The binder covers a mixed surface on the ArdC-like ssDNA-binding domain-containing protein of Aliarcobacter butzleri: a largely nonpolar patch formed by two helices and a loop, next to an arginine-rich loop and neighbouring strands. The starting design is a 90-residue, three-helix minibinder. Every structure and binding outcome here is computed, and none is measured.

Target sequence: MKTNVERMYLESLENAMGQIKFPEAQAQINKVTGRSYRRLNQLILIAKQRELNSKCNQWVTKEQLEELGLKVKEKEFGTQLFSFKLKDIENSNLKEKVYSYYTVYNLEQLEKINTRKAS

Starting binder: QLYTDQDERDMRAFYAEQIENATSPIDRILNILDMQILIIQARLNKRRQERGEGAPPTPEEQAMEAQLEALQDAADALEALAEAEDGGGQ

In silico complex, binder last:
């Protein structure tokens, strides 16, 4: 039986496969860490880069925006990615996967915060 | 649109480049696992679509689901190790 996140994952895979032109694809990376995105997240971002008509393969998380002094341009929307973490099961030495989402933005969707006039 | 043999060849080529360019042994292994996971997921999704969402999984699909889970667990564990070495990444 599939969880809701698992269904969303499989639906996202199907959508990405229908839109990606792999021979032209760039590996998508997080600008702050320099690491490539994993599995379905890589495919989602390859497809999203094409949808945005962006030449940039670099992304930042919503949390990283403050760190970099950046804000999202008007009428730009983030891209939801999947994250999985292990948590300890109470009264056991076993672990379980906890599924979550997080949001990333392409660098071309961002602009610097005006430090002279921003609070 | 359903996953094709050409899509699979193209996905393998994409990951072959990432494997070749990997900067550490852990990253190389993670790219190998990512490729395997995505190929199995795509094949499984295609079989499910061809079977119809209402029909029960076949024994072959059940075996693929088990393999997928094992590979995902291995990749998640290795990714956690890589993140501990690099101080976290997304």
């Amino acid at each position: 039986m599939k969880t809701n996140v698992e269904r969303m994952y499989l639906e996202s895979l199907e959508n990405a496969m229908g839109q990606i032109k792999f021979p032209e694809a760039q590996a998508q990376i997080n600008k702050v860490t320099g690491r490539s995105y994993r599995r379905l997240n890589q495919l989602i971002l390859i497809a999203k880069q094409r949808e945005l008509n962006s030449k940039c393969n670099q992304w930042v998380t919503k949390e990283q925006l403050e760190e970099l002094g950046l804000k999202v341009k008007e009428k730009e929307f983030g891209t939801q990615l999947f994250s999985f973490k292990l948590k300890d099961i109470e009264n056991s030495n076993l672990k379980e996967k906890v599924y979550s989402y997080y949001t990333v933005y392409n660098l071309e969707q961002l602009e610097k915060i005006n430090t002279r006039k921003a609070s | 649109q359903l996953y094709t043999d050409q899509d699979e060849r193209d996905m393998r080529a994409f990951y072959a480049e990432q494997i070749e360019n990997a900067t550490s042994p852990i990253d190389r292994i993670l790219n190998i696992l990512d490729m395997q996971i995505l190929i199995i997921q795509a094949r499984l999704n295609k079989r499910r679509q061809e079977r119809g969402e209402g029909a029960p999984p076949t024994p072959e699909e059940q075996a693929m689901e088990a393999q997928l889970e094992a590979l995902q667990d291995a990749a998640d564990a290795l990714e956690a190790l890589a993140e501990a070495e690099d101080g976290g990444g997304q």

Each mutant is made from the incumbent, the best design so far, and compared with it. Mutations are always in the binder.

## Mutant 1

Phe14 to Glu, with Asp34 to Glu. Phe14, in helix 1, nestles among target Phe22, Ala25, Ala27, Gln42 and Ile46. Asp34, in helix 2, forms salt bridges with target Arg38 and Arg39.

Carrying both, the binder is predicted to be far weaker than the incumbent. It cannot be placed reliably on the target. Burying a charge in a nonpolar pocket is a plausible cause, but the longer acid at 34 may contribute.

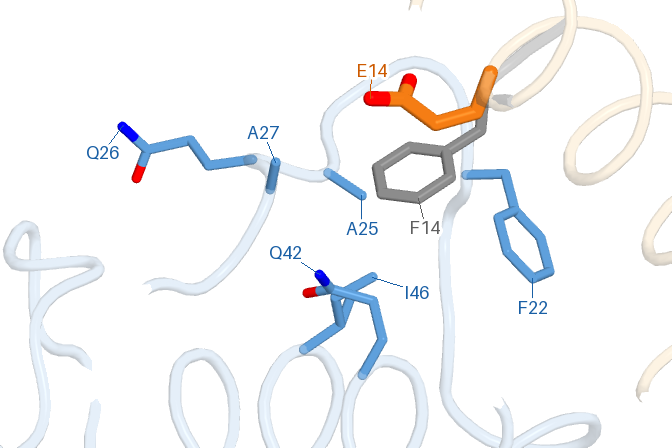
Phe14 to Glu, overlaid on the earlier pose near target Phe22 and Ile46, with the old side chain gray, the new one orange and target residues blue. The close-ups each come from a single predicted structure, whose polar contacts are dashed; only those that persist from model to model count as bonds in the text.

## Mutant 2

Asp34 to Arg, with Glu65 to Gly. Asp34 pairs with target Arg38 and Arg39, while Glu65, in helix 3, has no lasting contact.

In comparison to the incumbent, this mutant shows a large predicted loss of affinity. Again no reliable pose emerges. An arginine facing two arginines should be repelled, and glycine may also loosen helix 3.

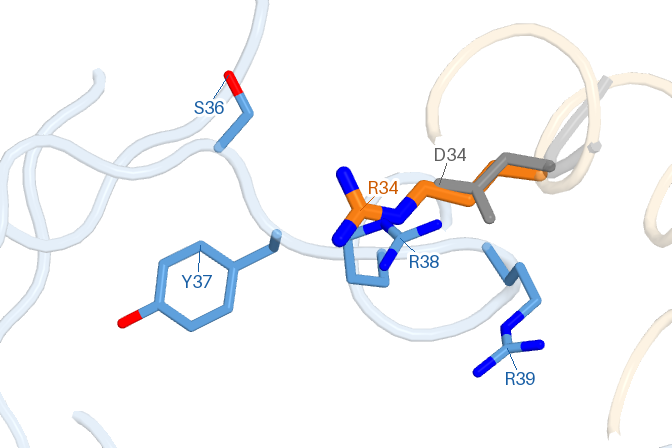
Asp34 to Arg, overlaid on the earlier pose beside target Arg38 and Arg39.

## Mutant 3

Thr23 to Arg. Thr23 lies in the loop after helix 1, without a regular target partner.

In this variant, the binder's modelled hold is essentially unchanged, and the incumbent stays. The new arginine approaches the like-charged target Arg35, a repulsion that a mobile loop may soften.

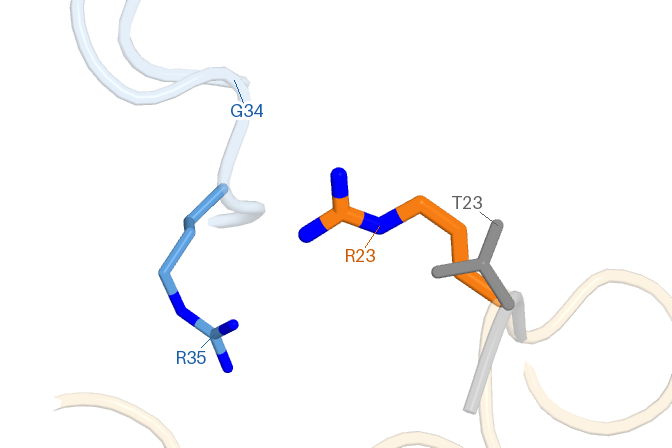
Thr23 to Arg near target Gly34 and Arg35.

## Mutant 4

Leu30 to Glu. Leu30, in helix 2, rests against target Arg38.

Flag on this mutation: possible no-op for predicted affinity, so it is not kept. Glu30 retains the packing and adds salt bridges to target Arg35 and Arg38. The cost of stripping water from these charges may cancel the benefit.

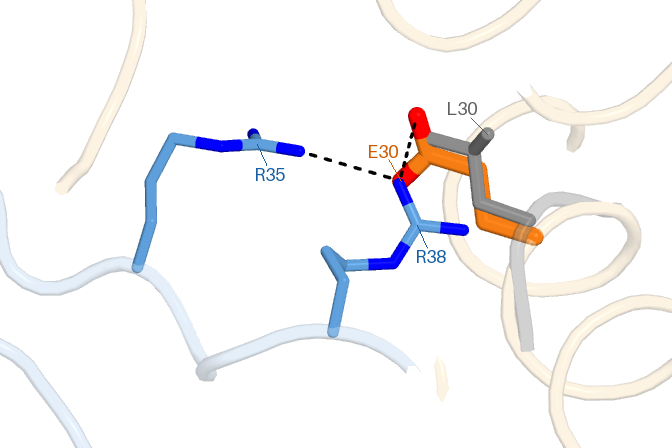
Leu30 to Glu with target Arg35 and Arg38.

## Mutant 5

Tyr3 to Phe, with Leu38 to Ser. Tyr3, in the opening loop, touches target Met17. Leu38, in helix 2, lies against target Arg39 and Leu43.

Introducing the pair sharply decreases predicted affinity. Phe3 has no stable contact, Ser38 only grazes target Met17 and Leu43, and binder Gln49 loses its hydrogen bond to target Glu14. Small, polar serine probably leaves nonpolar surface uncovered, though neither mutation is tested alone.

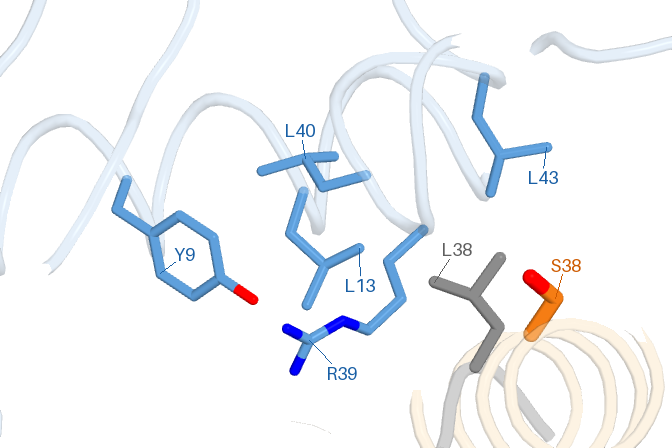
Leu38 to Ser near target Arg39, Leu40 and Leu43.

## Mutant 6

Ile37 to Val. Ile37, in helix 2, leans on target Arg39.

Carrying valine, the binder is expected to bind much like the incumbent, which stays. Val37 still reaches that arginine, suggesting that the missing carbon matters little.

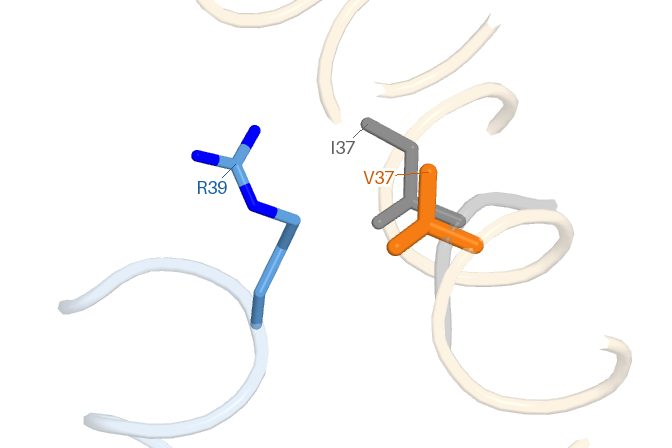
Ile37 to Val beside target Arg39.

## Mutant 7

Tyr15 to Arg. Tyr15, in helix 1, brushes target Arg39 and Gln42.

In comparison to the incumbent, the mutant shows no clear change in computed affinity and is set aside. Arg15 also makes only light contact, but the pose shifts. Binder Asp34 loses both salt bridges, while Asp27 gains one to target Arg38 and helix 3 adds packing on target Phe84 and Lys97. These changes may offset each other.

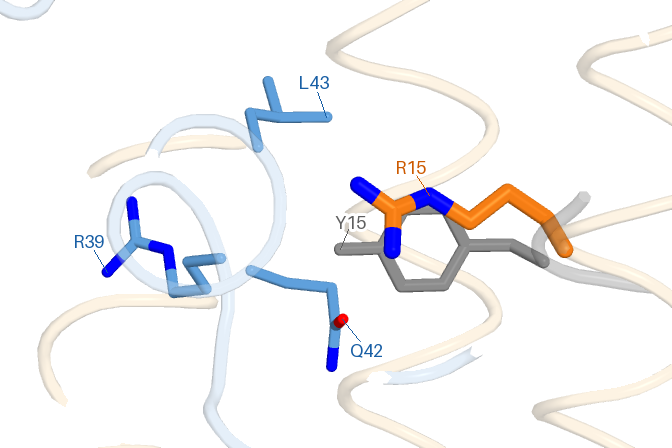
Tyr15 to Arg near target Arg39, Gln42 and Leu43.

## Mutant 8

Asp10 to Leu, with Ala42 to Val. Asp10, in helix 1, contacts target Phe22 and Pro23. Ala42, in helix 2, just reaches target Leu13.

In this variant, the predicted hold is weaker. Leu10 keeps only the phenylalanine contact, and Val42 has no consistent partner. Added nonpolar bulk apparently fits poorly at one or both sites.

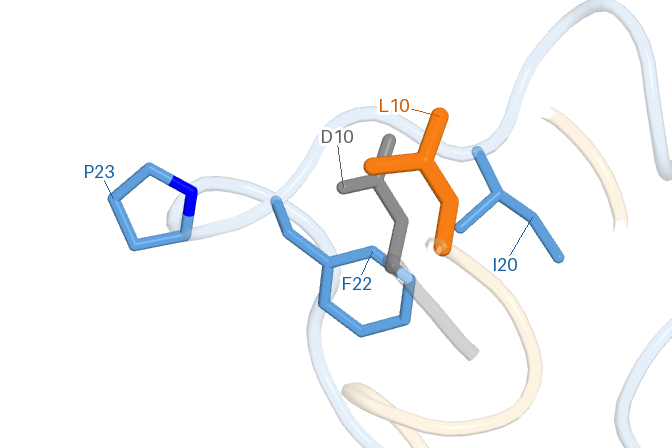
Asp10 to Leu with target Ile20, Phe22 and Pro23.

## Mutant 9

Glu69 to Ala. Glu69, in helix 3, makes glancing contact with target Lys97.

Flag on this mutation: possible affinity gain, as predicted, making this the new incumbent. Ala69 has no steady partner. Binder Ala13 and Ala42 now meet target Phe22 and Met17 respectively, while binder Asp73 loses its salt bridge to target Lys97. The contacts do not clearly explain the gain, though alanine's preference for helices may help.

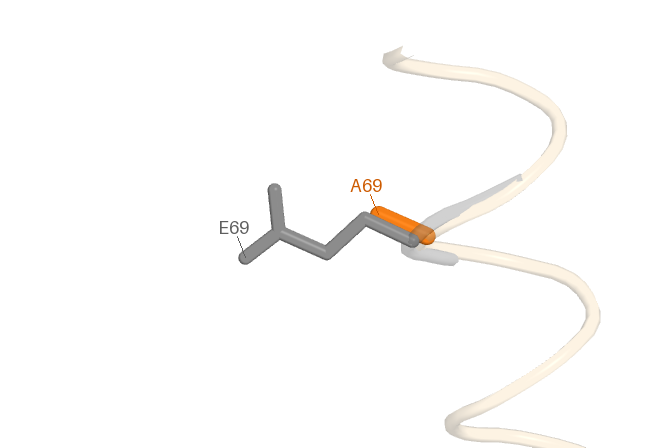
Glu69 to Ala, with no target residue close enough to draw.

## Mutant 10

Gln41 to Met, with Gln49 to Ile, both in helix 2. Gln41 sits against target Leu13, and Gln49 hydrogen-bonds to target Glu14.

Introducing both decreases modelled affinity. Met41 preserves the leucine contact, whereas Ile49 disengages. Losing the hydrogen bond is a possible reason, since isoleucine's side chain cannot donate one.

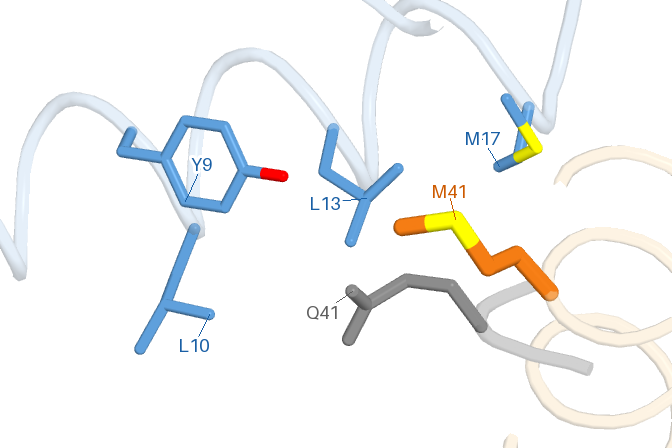
Gln41 to Met near target Leu13 and Met17.

## Mutant 11

Tyr3 to Phe, Phe14 to Leu, Gln41 to Met and Asp86 to Asn. Tyr3 skims target Met17, Phe14 fills its pocket, and Gln41 touches target Leu13. Asp86, in helix 3, pairs with target Arg35.

Carrying all four, the binder is predicted to be about as strong as the incumbent, which remains. Phe3 finds target Ile20 and Met41 adds target Met17. Leu14 stays in the pocket but misses target Gln42, and Asn86 gives up the salt bridge. New nonpolar packing may balance the losses.

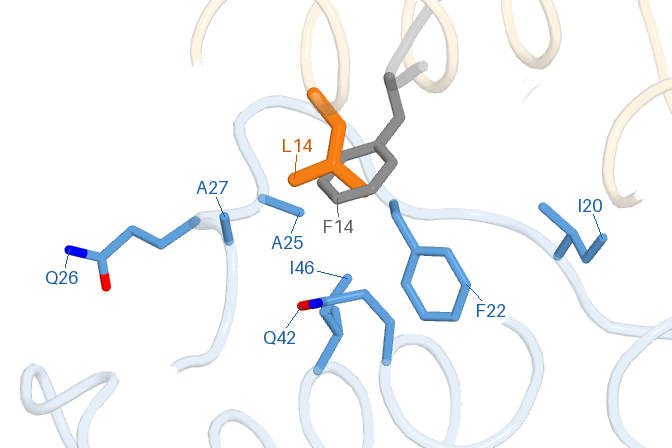
Phe14 to Leu among target Gln26, Ala27, Gln42 and Ile46.

## Mutant 12

Ala13 to Leu. Ala13, in helix 1, touches target Phe22.

In comparison to the incumbent, the mutant shows about the same predicted affinity and is not kept. The leucine meets the same ring and nothing more, so its extra bulk seems unused.

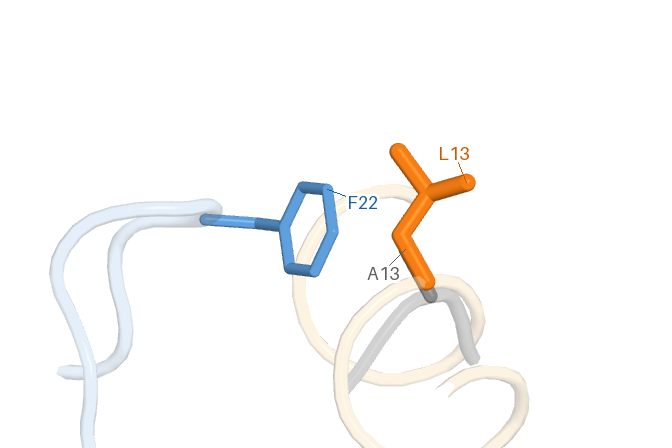
Ala13 to Leu beside target Phe22.

## Mutant 13

Tyr3 to Trp, Ala13 to Asp, Phe14 to Met and Gln49 to Lys. Tyr3 lies close to target Met17, Ala13 meets target Phe22, Phe14 occupies the pocket, and Gln49 bonds to target Glu14.

In this variant, the computed hold is weaker. The binder shifts, with Trp3 on target Phe22 and Met14 keeping most pocket contacts. Asp13 and Lys49 have no lasting partners. Their lost contacts may matter, but the four effects cannot be separated.

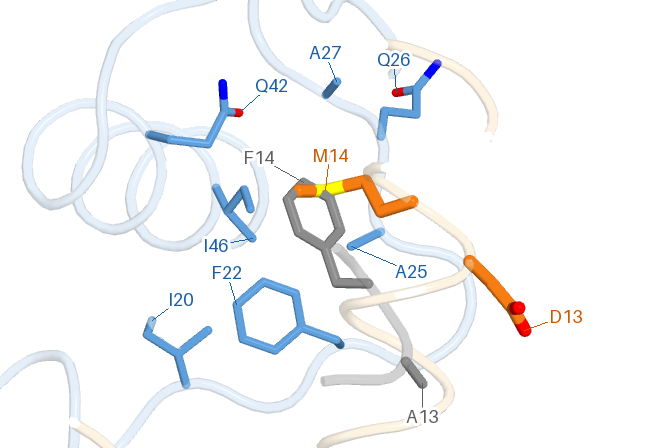
Phe14 to Met and Ala13 to Asp near target Phe22, Ala27 and Ile46.

## Mutant 14

Thr23 to Arg, with Glu79 to Gln. Thr23 has no regular contact, and Glu79, in helix 3, forms a salt bridge with target Arg39.

Flag on the pair: possible gain in predicted affinity, and both enter the incumbent. Arg23 grazes target Gly34, and Gln79 hydrogen-bonds to target Arg38. Binder Tyr3, Asp7 and Asp10 settle onto target Ile20, Lys21 and Pro23. Arg23 alone made no difference in the starting design, which points tentatively to Gln79 or the combination. A neutral amide can still accept hydrogen bonds from arginine, perhaps at a lower cost in shed water.

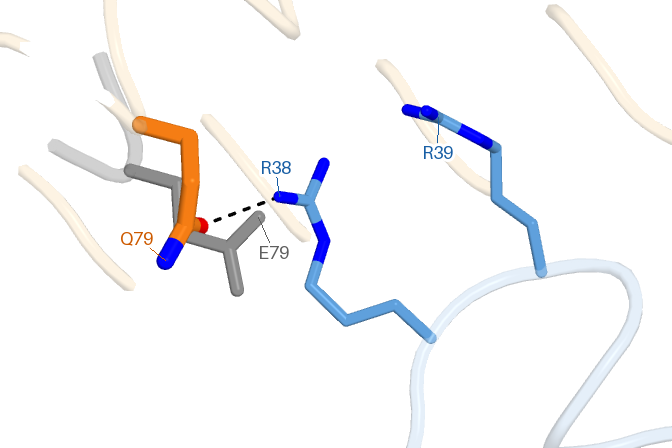
Glu79 to Gln with target Arg38 and Arg39.

## Mutant 15

Gln1 to Val, with Leu30 to Met. The terminal Gln1 lightly touches target Gly18 and Lys21, and Leu30 rests on target Arg38.

Introducing these greatly decreases predicted affinity. Both new residues keep the old contacts, yet binder Tyr3 and Met11 leave target Ile20, and binder Asn45 leaves target Met17. Looser nonpolar packing may be responsible, but the contacts at the mutated sites do not explain it.

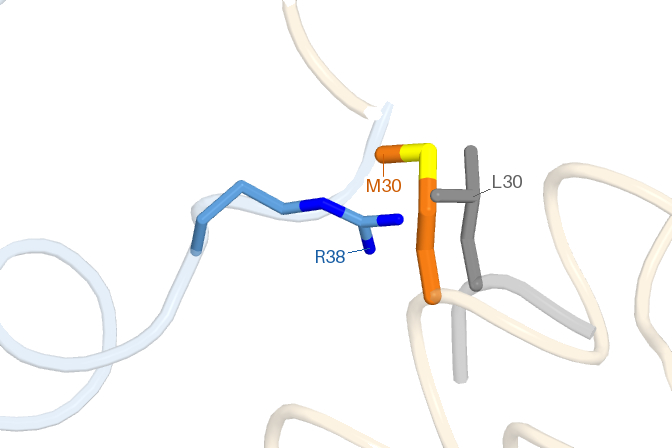
Leu30 to Met beside target Arg38.

## Mutant 16

Leu30 to Glu, Asn45 to His, Gln49 to Met and Asp73 to Gln. In helix 2, Leu30 contacts target Arg38 and Asn45 contacts target Met17. Gln49 and the helix 3 residue Asp73 have no steady partners in this incumbent.

Carrying all four, the binder is predicted to be stronger and becomes the incumbent. His45 keeps the methionine contact and hydrogen-bonds to target Glu14, which Met49 only brushes. Glu30 adds a salt bridge to target Arg38, and Gln73 stays free. Adding polar bonds while retaining packing may explain the gain. Glu30 alone was neutral earlier, and no single mutation can be credited.

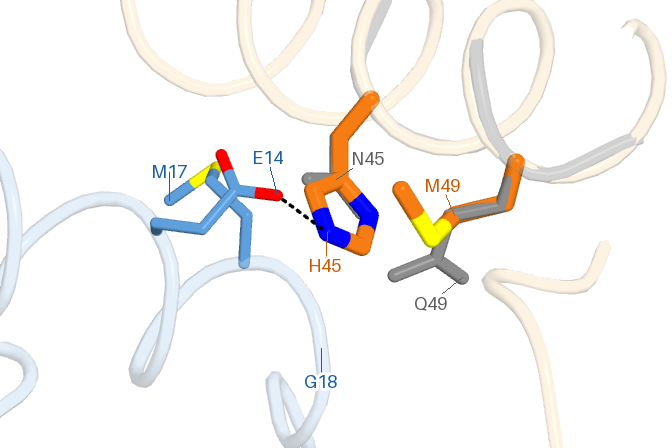
Asn45 to His and Gln49 to Met near target Glu14, Met17 and Gly18.

## Mutant 17

Leu38 to Ala, Asp76 to Glu, Gln79 to Trp and Gln90 to Ile. Leu38 covers target Arg39 and Leu43. In helix 3, Asp76 pairs with target Arg39 and Lys97, while Gln79 bonds to target Arg39 and lies against target Arg38 and Phe84. The terminal Gln90 bonds to target Thr33 and touches target Arg35.

In comparison to the incumbent, this mutant shows a large loss of modelled affinity. The pose moves, leaving Ala38 and Glu76 with only faint contacts. Trp79 rests on target Arg38 and Ile90 on target Tyr102, but the polar bonds are gone. Losing these along with the leucine's packing probably accounts for the drop.

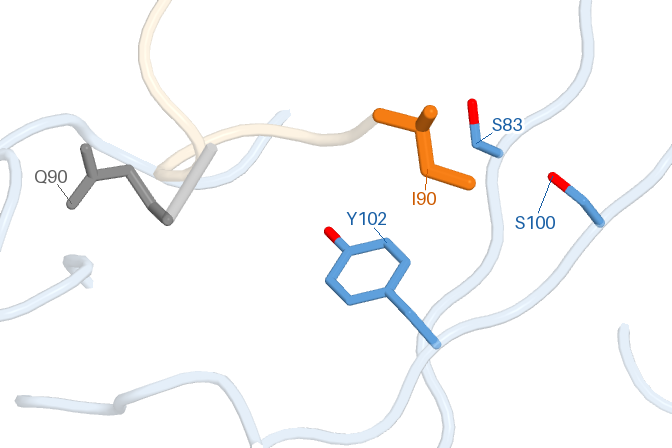
Gln90 to Ile near target Ser83, Ser100 and Tyr102, with the old binder overlaid on the new pose.

## Final design

The best design overall is mutant 16: QLYTDQDERDMRAFYAEQIENARSPIDRIENILDMQILIIQARLHKRRMERGEGAPPTPEEQAMEAQLAALQQAADALQALAEAEDGGGQ

It carries Thr23 to Arg, Leu30 to Glu, Asn45 to His, Gln49 to Met, Glu69 to Ala, Asp73 to Gln and Glu79 to Gln. It is predicted to bind far better than the start, with a confidently modelled interface.

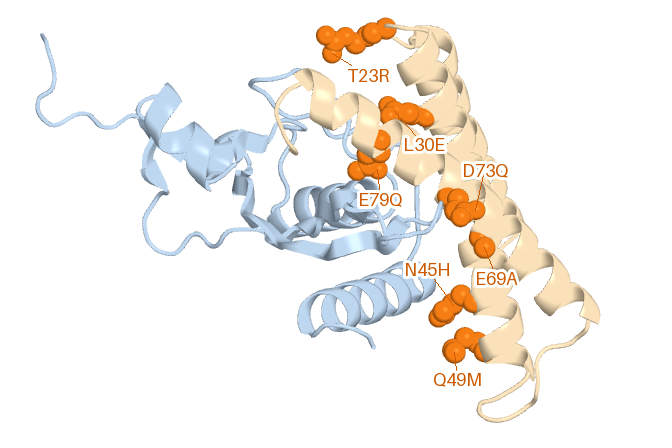
The final complex, with the target pale blue, the binder pale orange and side chains that differ from the start as orange spheres.

## What the target wants

On the nonpolar patch, the predictions favor sizeable hydrophobic side chains: binder Phe14 in the pocket by target Phe22 and Ile46, Leu38 on target Leu43, and Tyr3 and Met11 on target Ile20. Leucine at 14 is tolerated in one combination. At the patch's edge, binder His45 combines packing on target Met17 with a hydrogen bond to target Glu14.

Facing target Arg35, Arg38, Arg39 and Lys97, the favored design has aspartates at binder positions 34, 76 and 86, supported by Glu30 and by hydrogen-bonding glutamines at 79 and 90. More salt bridges are not automatically better, since every predicted gain includes the removal of an acid from helix 3.

The predictions argue against a charge at 14, a positive residue at 34, a small residue at 38 and disruption of the polar contacts at 76, 79 and 90, although each warning rests on mutants with several changes.